# Designing a minibinder for a Streptomyces STAS domain protein

The target is a STAS domain-containing protein from Streptomyces.

Target sequence: MDDGGDDFSSEDARLPADVAVTVSHETPGTCVIEARGEFDLSTVAPLSDALAEAARTHSRVVLDASGIRFGDSSLLNLLLRVHRTTDLRIAAPGHQLRNLFAITGADTVLVVRDSVRSAEQD

Starting binder sequence: SDEGLEMVLVSPAASRAGDKEAREFLKRVLSKPPSELTEEERKEIERYGEKYREKYKEDYEELKELLQ

This is the structural model for those sequences.
């Protein structure tokens, strides 16, 4: 019989060690989600869940992308889908994510800002 | 460009197929600007694109729609 390991916290039992998604802070109209790590097909679900919940409860969602070290089309599709139905702002994307946006043209579609503060103000 | 779009689409397709070597390669090339890609890397991207085209074909159509 496998020892299933019920020693983990109930909320974070399935998160990979390299991925963290948290609500950084909220105001009545804006939810700031912080994401850290590498986001691909196997790790993108927690971010998808967080963005969907934030969009359901706030008119503006800011993704603090400063800790995202990698993304591919799994991440890009998620961001574009949220963008279609929500005022989504991408704050402080790193070099790899900016490259991803540039080579696909997503930087002409997504709202990208240099900082969380600037993403909150428009 | 066609090459950039292929790069971002092939990565999850390779993961879905369990092709760890392709996934590590694509992660590496996606982490640098297209101007820094070697000719060998460009050929490898094209080869993986052909290898996985049927697996990402639907994702390609969705991505194009989302980018409009």
């Amino acid at each position: 019989m496998d020892d299933g390991g019920d020693d983990f916290s109930s909320e974070d039992a399935r998160l990979p060690a390299d991925v963290a998604v948290t609500v950084s802070h909220e105001t009545p109209g804006t939810c700031v989600i912080e994401a850290r790590g590498e986001f691909d097909l196997s790790t993108v679900a927690p971010l998808s869940d967080a963005l969907a919940e934030a969009a359901r409860t706030h008119s503006r969602v800011v993704l603090d992308a400063s800790g995202i070290r990698f993304g591919d089309s799994s991440l890009l599709n998620l961001l574009l889908r949220v963008h279609r139905t929500t005022d989504l702002r991408i704050a402080a994307p790193g070099h790899q994510l900016r490259n991803l946006f540039a080579i696909t043209g997503a930087d002409t579609v997504l709202v990208v800002r240099d900082s969380v503060r600037s993403a909150e103000q428009d | 460009s066609d090459e950039g779009l292929e790069m971002v689409l092939v990565s999850p397709a390779a993961s879905r197929a369990g092709d760890k070597e392709a996934r590590e390669f694509l992660k590496r090339v996606l982490s640098k600007p297209p101007s820094e890609l070697t000719e060998e890397e460009r050929k490898e991207i094209e080869r993986y694109g052909e290898k996985y085209r049927e697996k990402y074909k639907e994702d390609y159509e969705e991505l194009k729609e989302l980018l409009q």

All structures and binding effects here are model predictions, so experiments might show something different.

## 1. L30Y, K32Q and L66Y

Adding L30Y, K32Q and L66Y to the binder should make binding much weaker. In helix 3, L66 lies against target L80, R81 and R84. Tyrosine adds hydrogen bonds to the target backbone but leaves R81, which also loses its salt bridge to binder E62. Y30 gives up a backbone hydrogen bond to target N99, while Q32 keeps its own. The starting design remains the parent sequence.

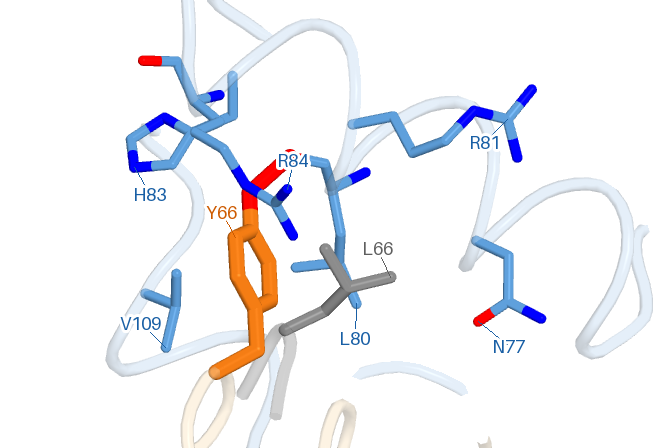
L66Y near target L80, R81 and R84, with the old side chain gray, the new one orange and target residues blue. Throughout, dashed lines are the polar contacts of just the one model drawn; the text follows the consensus of the predictions, so the two can differ.

## 2. R16M, L30F and L67M

If the binder undergoes R16M, L30F and L67M, the complex is predicted to form far less readily. M16 settles against target L41, and M67 adds target G105. However, F30 only grazes target F70 and N99, where leucine had nonpolar contact and a backbone hydrogen bond, respectively. That loss may outweigh the gains.

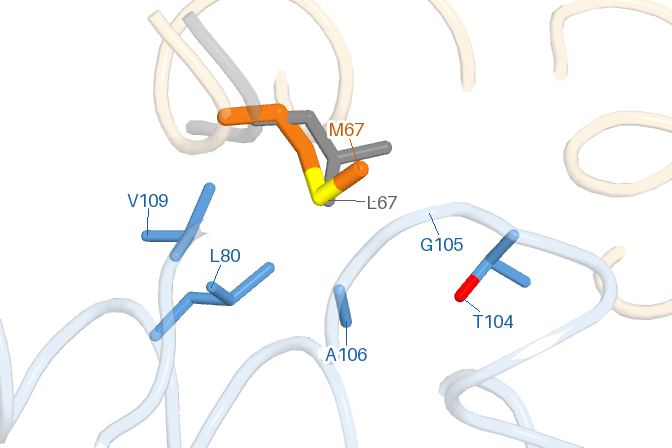
L67M beside target L80, G105 and A106.

## 3. M7V, P34T and E62D

The M7V, P34T and E62D variant is roughly neutral for predicted affinity. M7 had little contact to lose, and T34 meets target I103 as proline did. The shorter D62 drops the salt bridge to target R81, suggesting that this pairing is dispensable here. The parent sequence is kept.

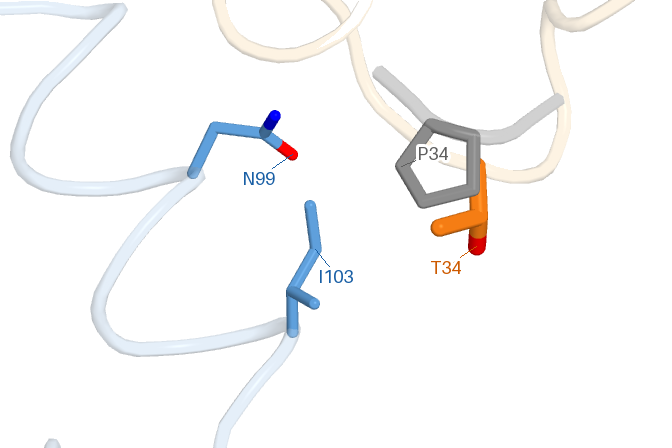
P34T beside target N99 and I103.

## 4. G4Y, L9I and L66I

For the G4Y, L9I and L66I variant, predicted affinity declines sharply. Y4 gains contact with target I103, while position 9 still just brushes target S73. I66 keeps target L80 but loses R81 and R84, perhaps because isoleucine branches closer to the backbone than leucine and fits this surface differently.

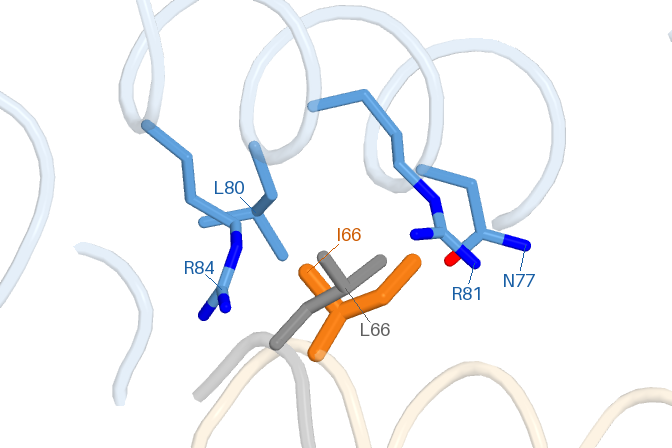
L66I with target L80, R81 and R84.

## 5. P12E, K55Q and L63M

Introducing P12E, K55Q and L63M should tighten binding. P12, in helix 1, simply rested against target D72. Glutamate adds hydrogen bonds to target S73 and generally suits a helix better, which may offset its charge repulsion with D72. M63 extends from target L76 to S73 and N77, while Q55 stays off the interface. The binder shifts, and its K27 loses target E38 and F70. This variant becomes the parent sequence.

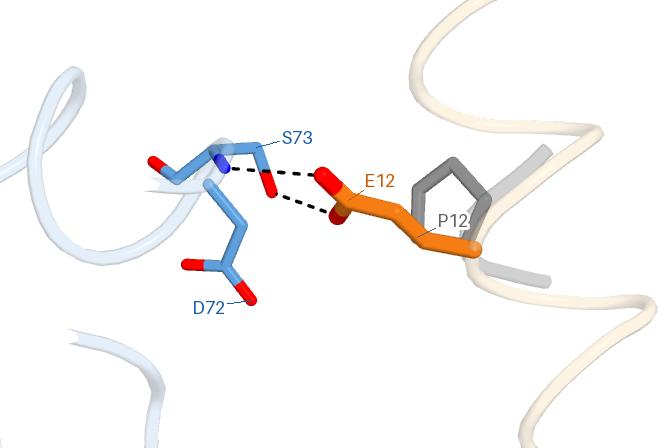
P12E near target D72 and S73, with the old binder laid onto the new pose.

## 6. G4L, L30A and L67M

With G4L, L30A and L67M, the complex is expected to form much less readily. L30 now leans on target I103 in the parent sequence, and the small alanine loses that contact. L4 reaches I103 and M67 adds target T104 and V109, but these gains either fail to compensate or carry costs of their own.

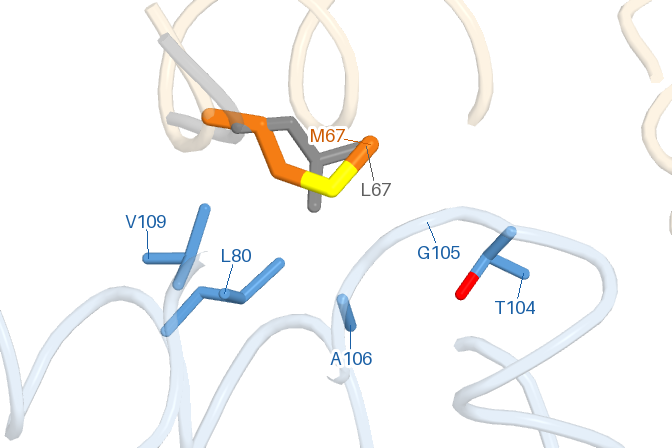
L67M among target L80, T104, A106 and V109.

## 7. L5I, L9M and L67Q

Together, L5I, L9M and L67Q are predicted to reduce affinity. Contacts at positions 5 and 9 are unchanged. Q67 stays against target L80 and A106 and hydrogen-bonds to the backbone of target T104. Placing a polar amide on this nonpolar patch may cost more than the bond returns.

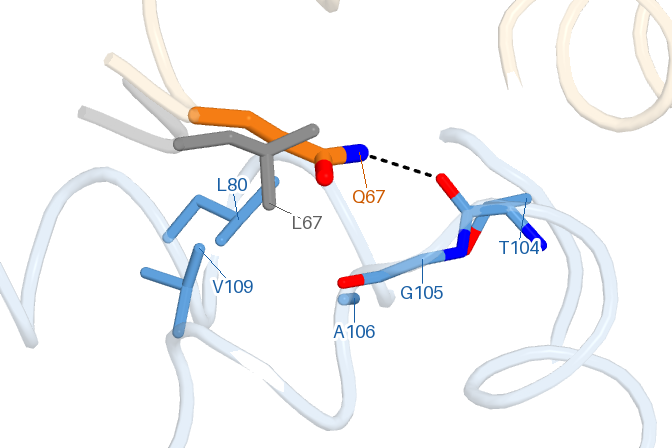
L67Q with target L80, T104 and A106.

## 8. E12K, E62R and L66E

For the E12K, E62R and L66E variant, computed affinity falls steeply. The binder cannot be placed reliably, so its new contacts are unknown. Plausibly, R62 repels target R81, the former partner of E62, and charged E66 suits target L80 poorly. E12K also removes the glutamate that bonded to target S73.

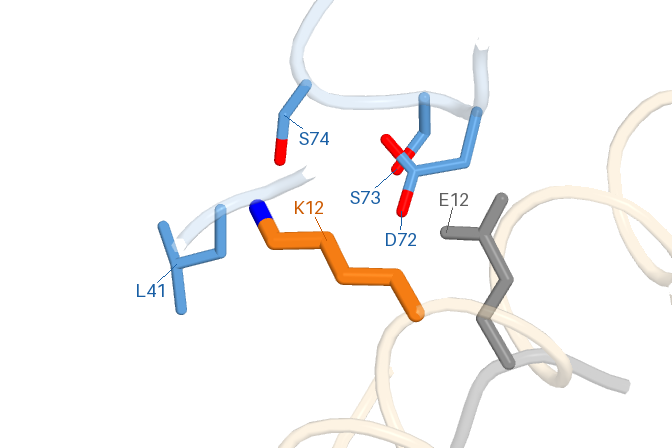
E12K near target D72 and S73.

## 9. E62L, E65V and L66F

Adding E62L, E65V and L66F should weaken binding. F66 retains leucine's partners, but L62 loses the salt bridge to target R81, and V65 loses the backbone hydrogen bond to target R84. A more hydrophobic, less acidic helix end may be a poorer match for these arginines.

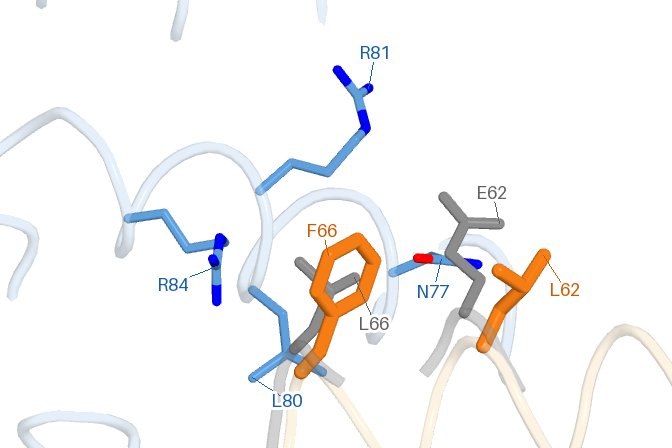
L66F and E62L beside target L80, R81 and R84.

## 10. S11E, A17S and S31E

If the binder takes on S11E, A17S and S31E, the complex should form more readily. None of these positions holds a consistent target contact before or after, so direct contacts do not explain the gain, although binder M63 picks up target L80. All three substitutions enter the parent sequence.

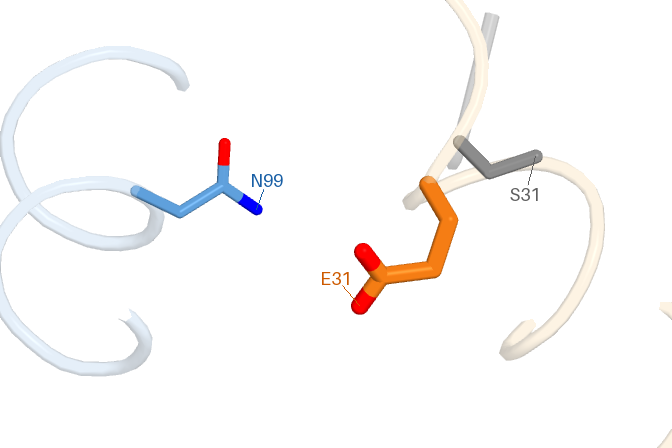
S31E near target N99.

## 11. L30F, M63F and L67Y

The L30F, M63F and L67Y variant strongly reduces modelled affinity. F30 keeps target I103, F63 adds target S73, and Y67 spreads to target T104, G105 and V109, hydrogen-bonding to T104. The contacts offer no clear cause, though the rings may be too bulky to sit comfortably.

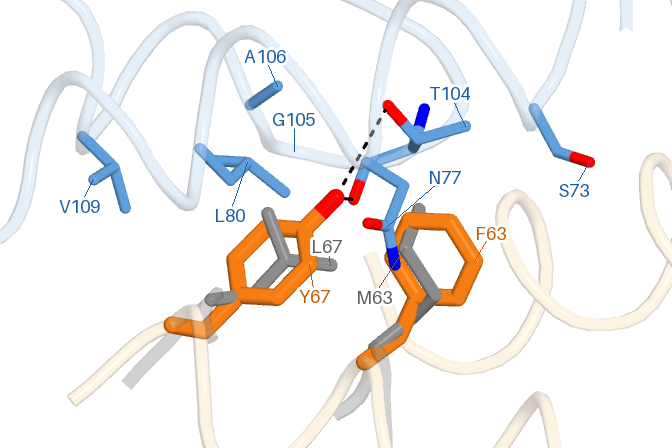
L67Y and M63F with target S73, L80, T104 and V109.

## 12. S1T, L5K and L30K

With S1T, L5K and L30K, predicted affinity drops a long way. The lysines keep the leucines' partners, target T104 and I103, and K5 adds a hydrogen bond, but partly burying their charges is probably costly. T1 loses a backbone hydrogen bond to target T104, and binder M63 trades target N77 and L80 for T104.

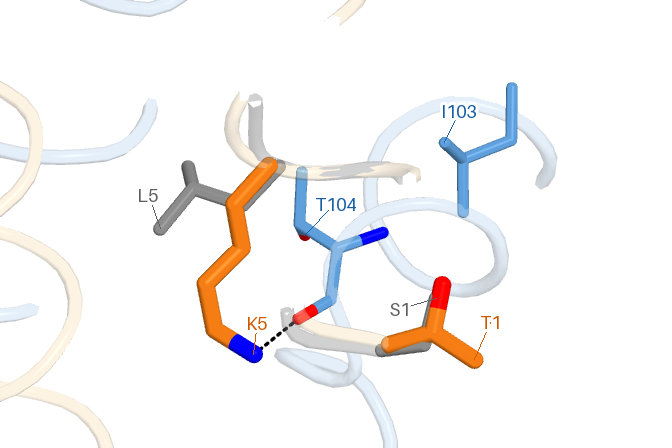
S1T and L5K beside target I103 and T104.

## 13. L9A, E12N and E62D

Making L9A, E12N and E62D should loosen binding. N12 lacks glutamate's hydrogen bonds to target S73, and A9 loses a faint contact there. D62 preserves the salt bridge to target R81 this time. The binder shifts and gains salt bridges to target D40 and E38, apparently too little to offset the losses, which include binder V8's contact with target L100.

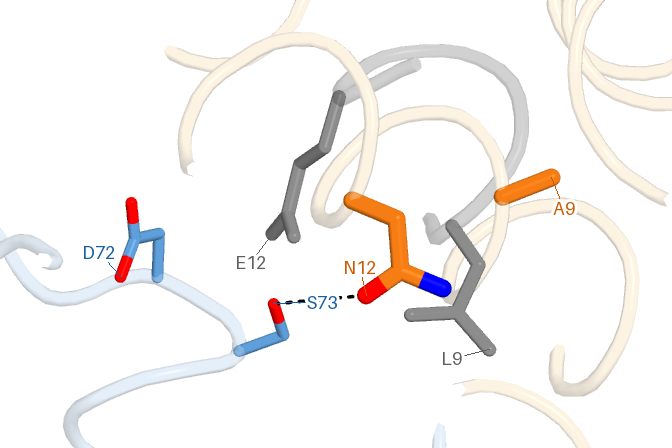
E12N and L9A near target D72 and S73.

## 14. L26F, R53K and E65S

After L26F, R53K and E65S, the complex is predicted to form more readily. S65 restores a backbone hydrogen bond to target R84 that E65 no longer makes in the parent sequence. Positions 26 and 53 have no lasting target contact, so any contribution is probably indirect. In helix 1, L5 gains a backbone hydrogen bond to target I103, V8 gains contact with target S73 and I103, and E12 moves clear of negatively charged target D72. This variant is the new parent sequence.

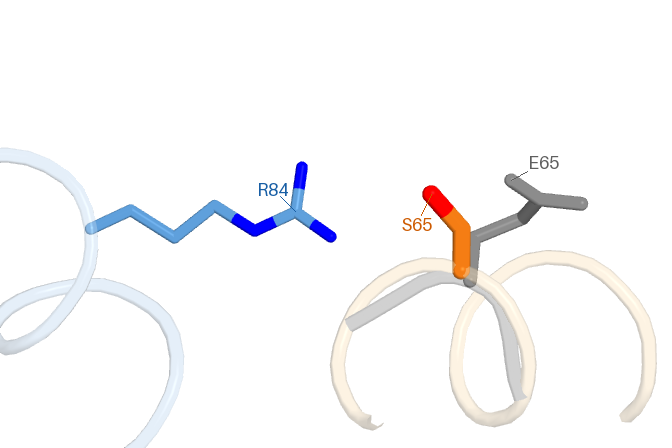
E65S beside target R84.

## 15. L5I, S15E and M63Q

Combining L5I, S15E and M63Q is expected to reduce affinity greatly. I5 largely withdraws from target I103 and T104. E15 bonds to the backbone of target L41 but brings negative charge close to target D40 and D72. Q63 exchanges nonpolar contact with target L76 for a hydrogen bond to N77. Any of these could contribute.

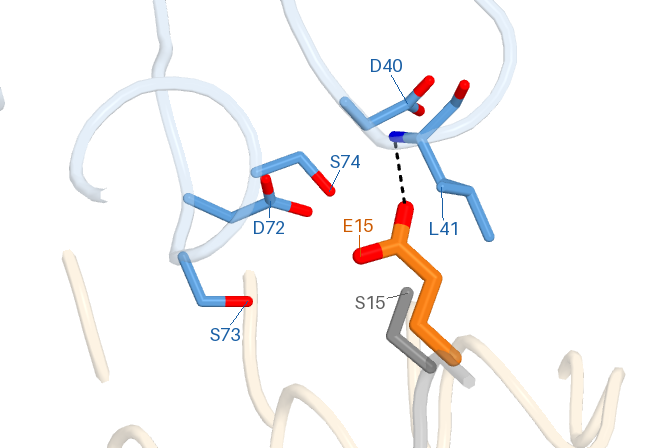
S15E among target D40, L41 and D72.

## 16. E12Y, F26L and L66Q

For the E12Y, F26L and L66Q variant, modelled affinity declines steeply. Y12 loses the hydrogen bond to target N77, while Q66 gains one there but leaves target R81. Position 26 stays off the interface. Binder S1 and L5 also lose their backbone bonds to target I103, suggesting disruption beyond the substituted sites.

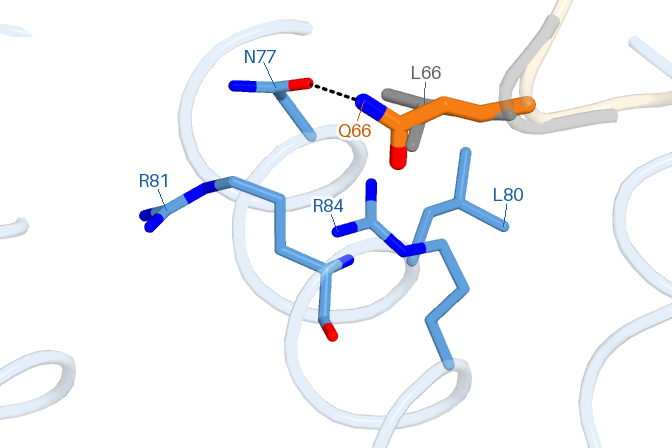
L66Q with target N77, L80 and R81.

## 17. E11Q, P33G and L67F

Adding E11Q, P33G and L67F should make binding far weaker. In the current parent sequence, E11 hydrogen-bonds to target S73, and Q11 loses that hold. G33 gives up light contact with target N99 and I103 and may loosen the loop. F67 covers more surface around target A106, but binder L5 and V8 lose interactions with target I103.

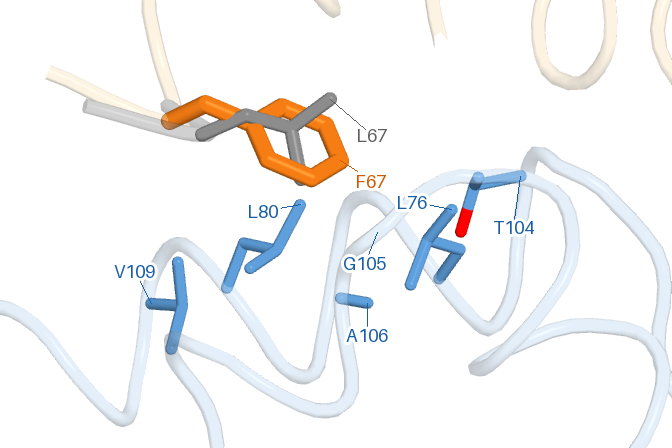
L67F among target L80, T104, A106 and V109.

## 18. G4L, M63L and S65K

If the binder undergoes G4L, M63L and S65K, the complex should form far less readily. L63 still meets target L76, but K65 loses the backbone hydrogen bond to target R84, whose positive charge it shares. L4 presses against target I103 while binder S1 and L5 lose their backbone bonds there, so glycine may leave room for a close approach.

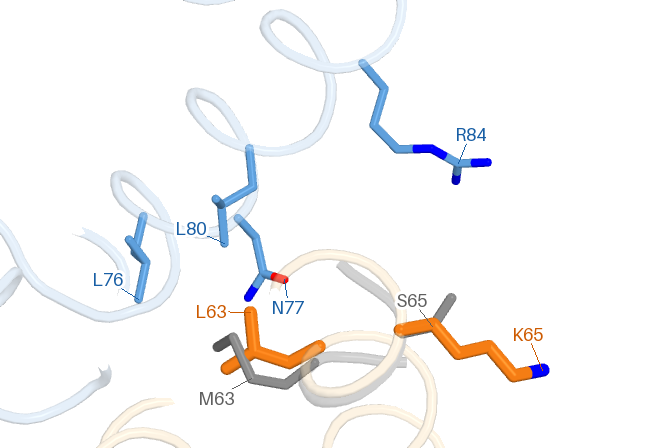
M63L and S65K with target L76 and R84.

## What this target wants from a binder

The best design is variant 14, predicted to bind far better than the start. It carries S11E, P12E, A17S, L26F, S31E, R53K, K55Q, L63M and E65S.

Final binder sequence: SDEGLEMVLVEEAASRSGDKEAREFFKRVLEKPPSELTEEERKEIERYGEKYKEQYKEDYEEMKSLLQ

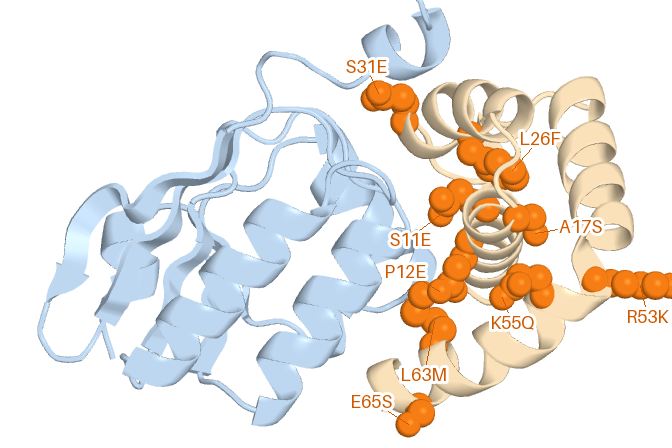
The final complex, with the target pale blue, the binder pale orange and side chains that differ from the start as orange spheres.

Because the substitutions come in groups, preferences at single positions are inferences. The predictions favor medium-sized nonpolar side chains at the heart of the interface. Binder L5 and V8 cover the target's L100, I103 and T104 patch, L30 meets target F70, and M63 meets target L76. Binder L66 and L67 share target L80. Every variant replacing leucine at 5, 30, 66 or 67 fares worse.

Around this core, the predictions favor glutamates at 11 and 12, hydrogen-bonding to target S73 and N77, and serine at 65, with its backbone bond to target R84. Further backbone bonds link binder S1 and L5 to target I103, and L30 and K32 to target N99. Salt bridges join binder K27 to target E38 and binder E62 to target R81, though neither appears essential.

The predictions argue against bulk at position 4, aromatic or polar replacements in the nonpolar core, positive charge at 62 or 65 facing the target's arginines, and negative charge at 15 near target D40 and D72. Extra contacts alone are a poor guide, since many variants gain them and still lose predicted affinity.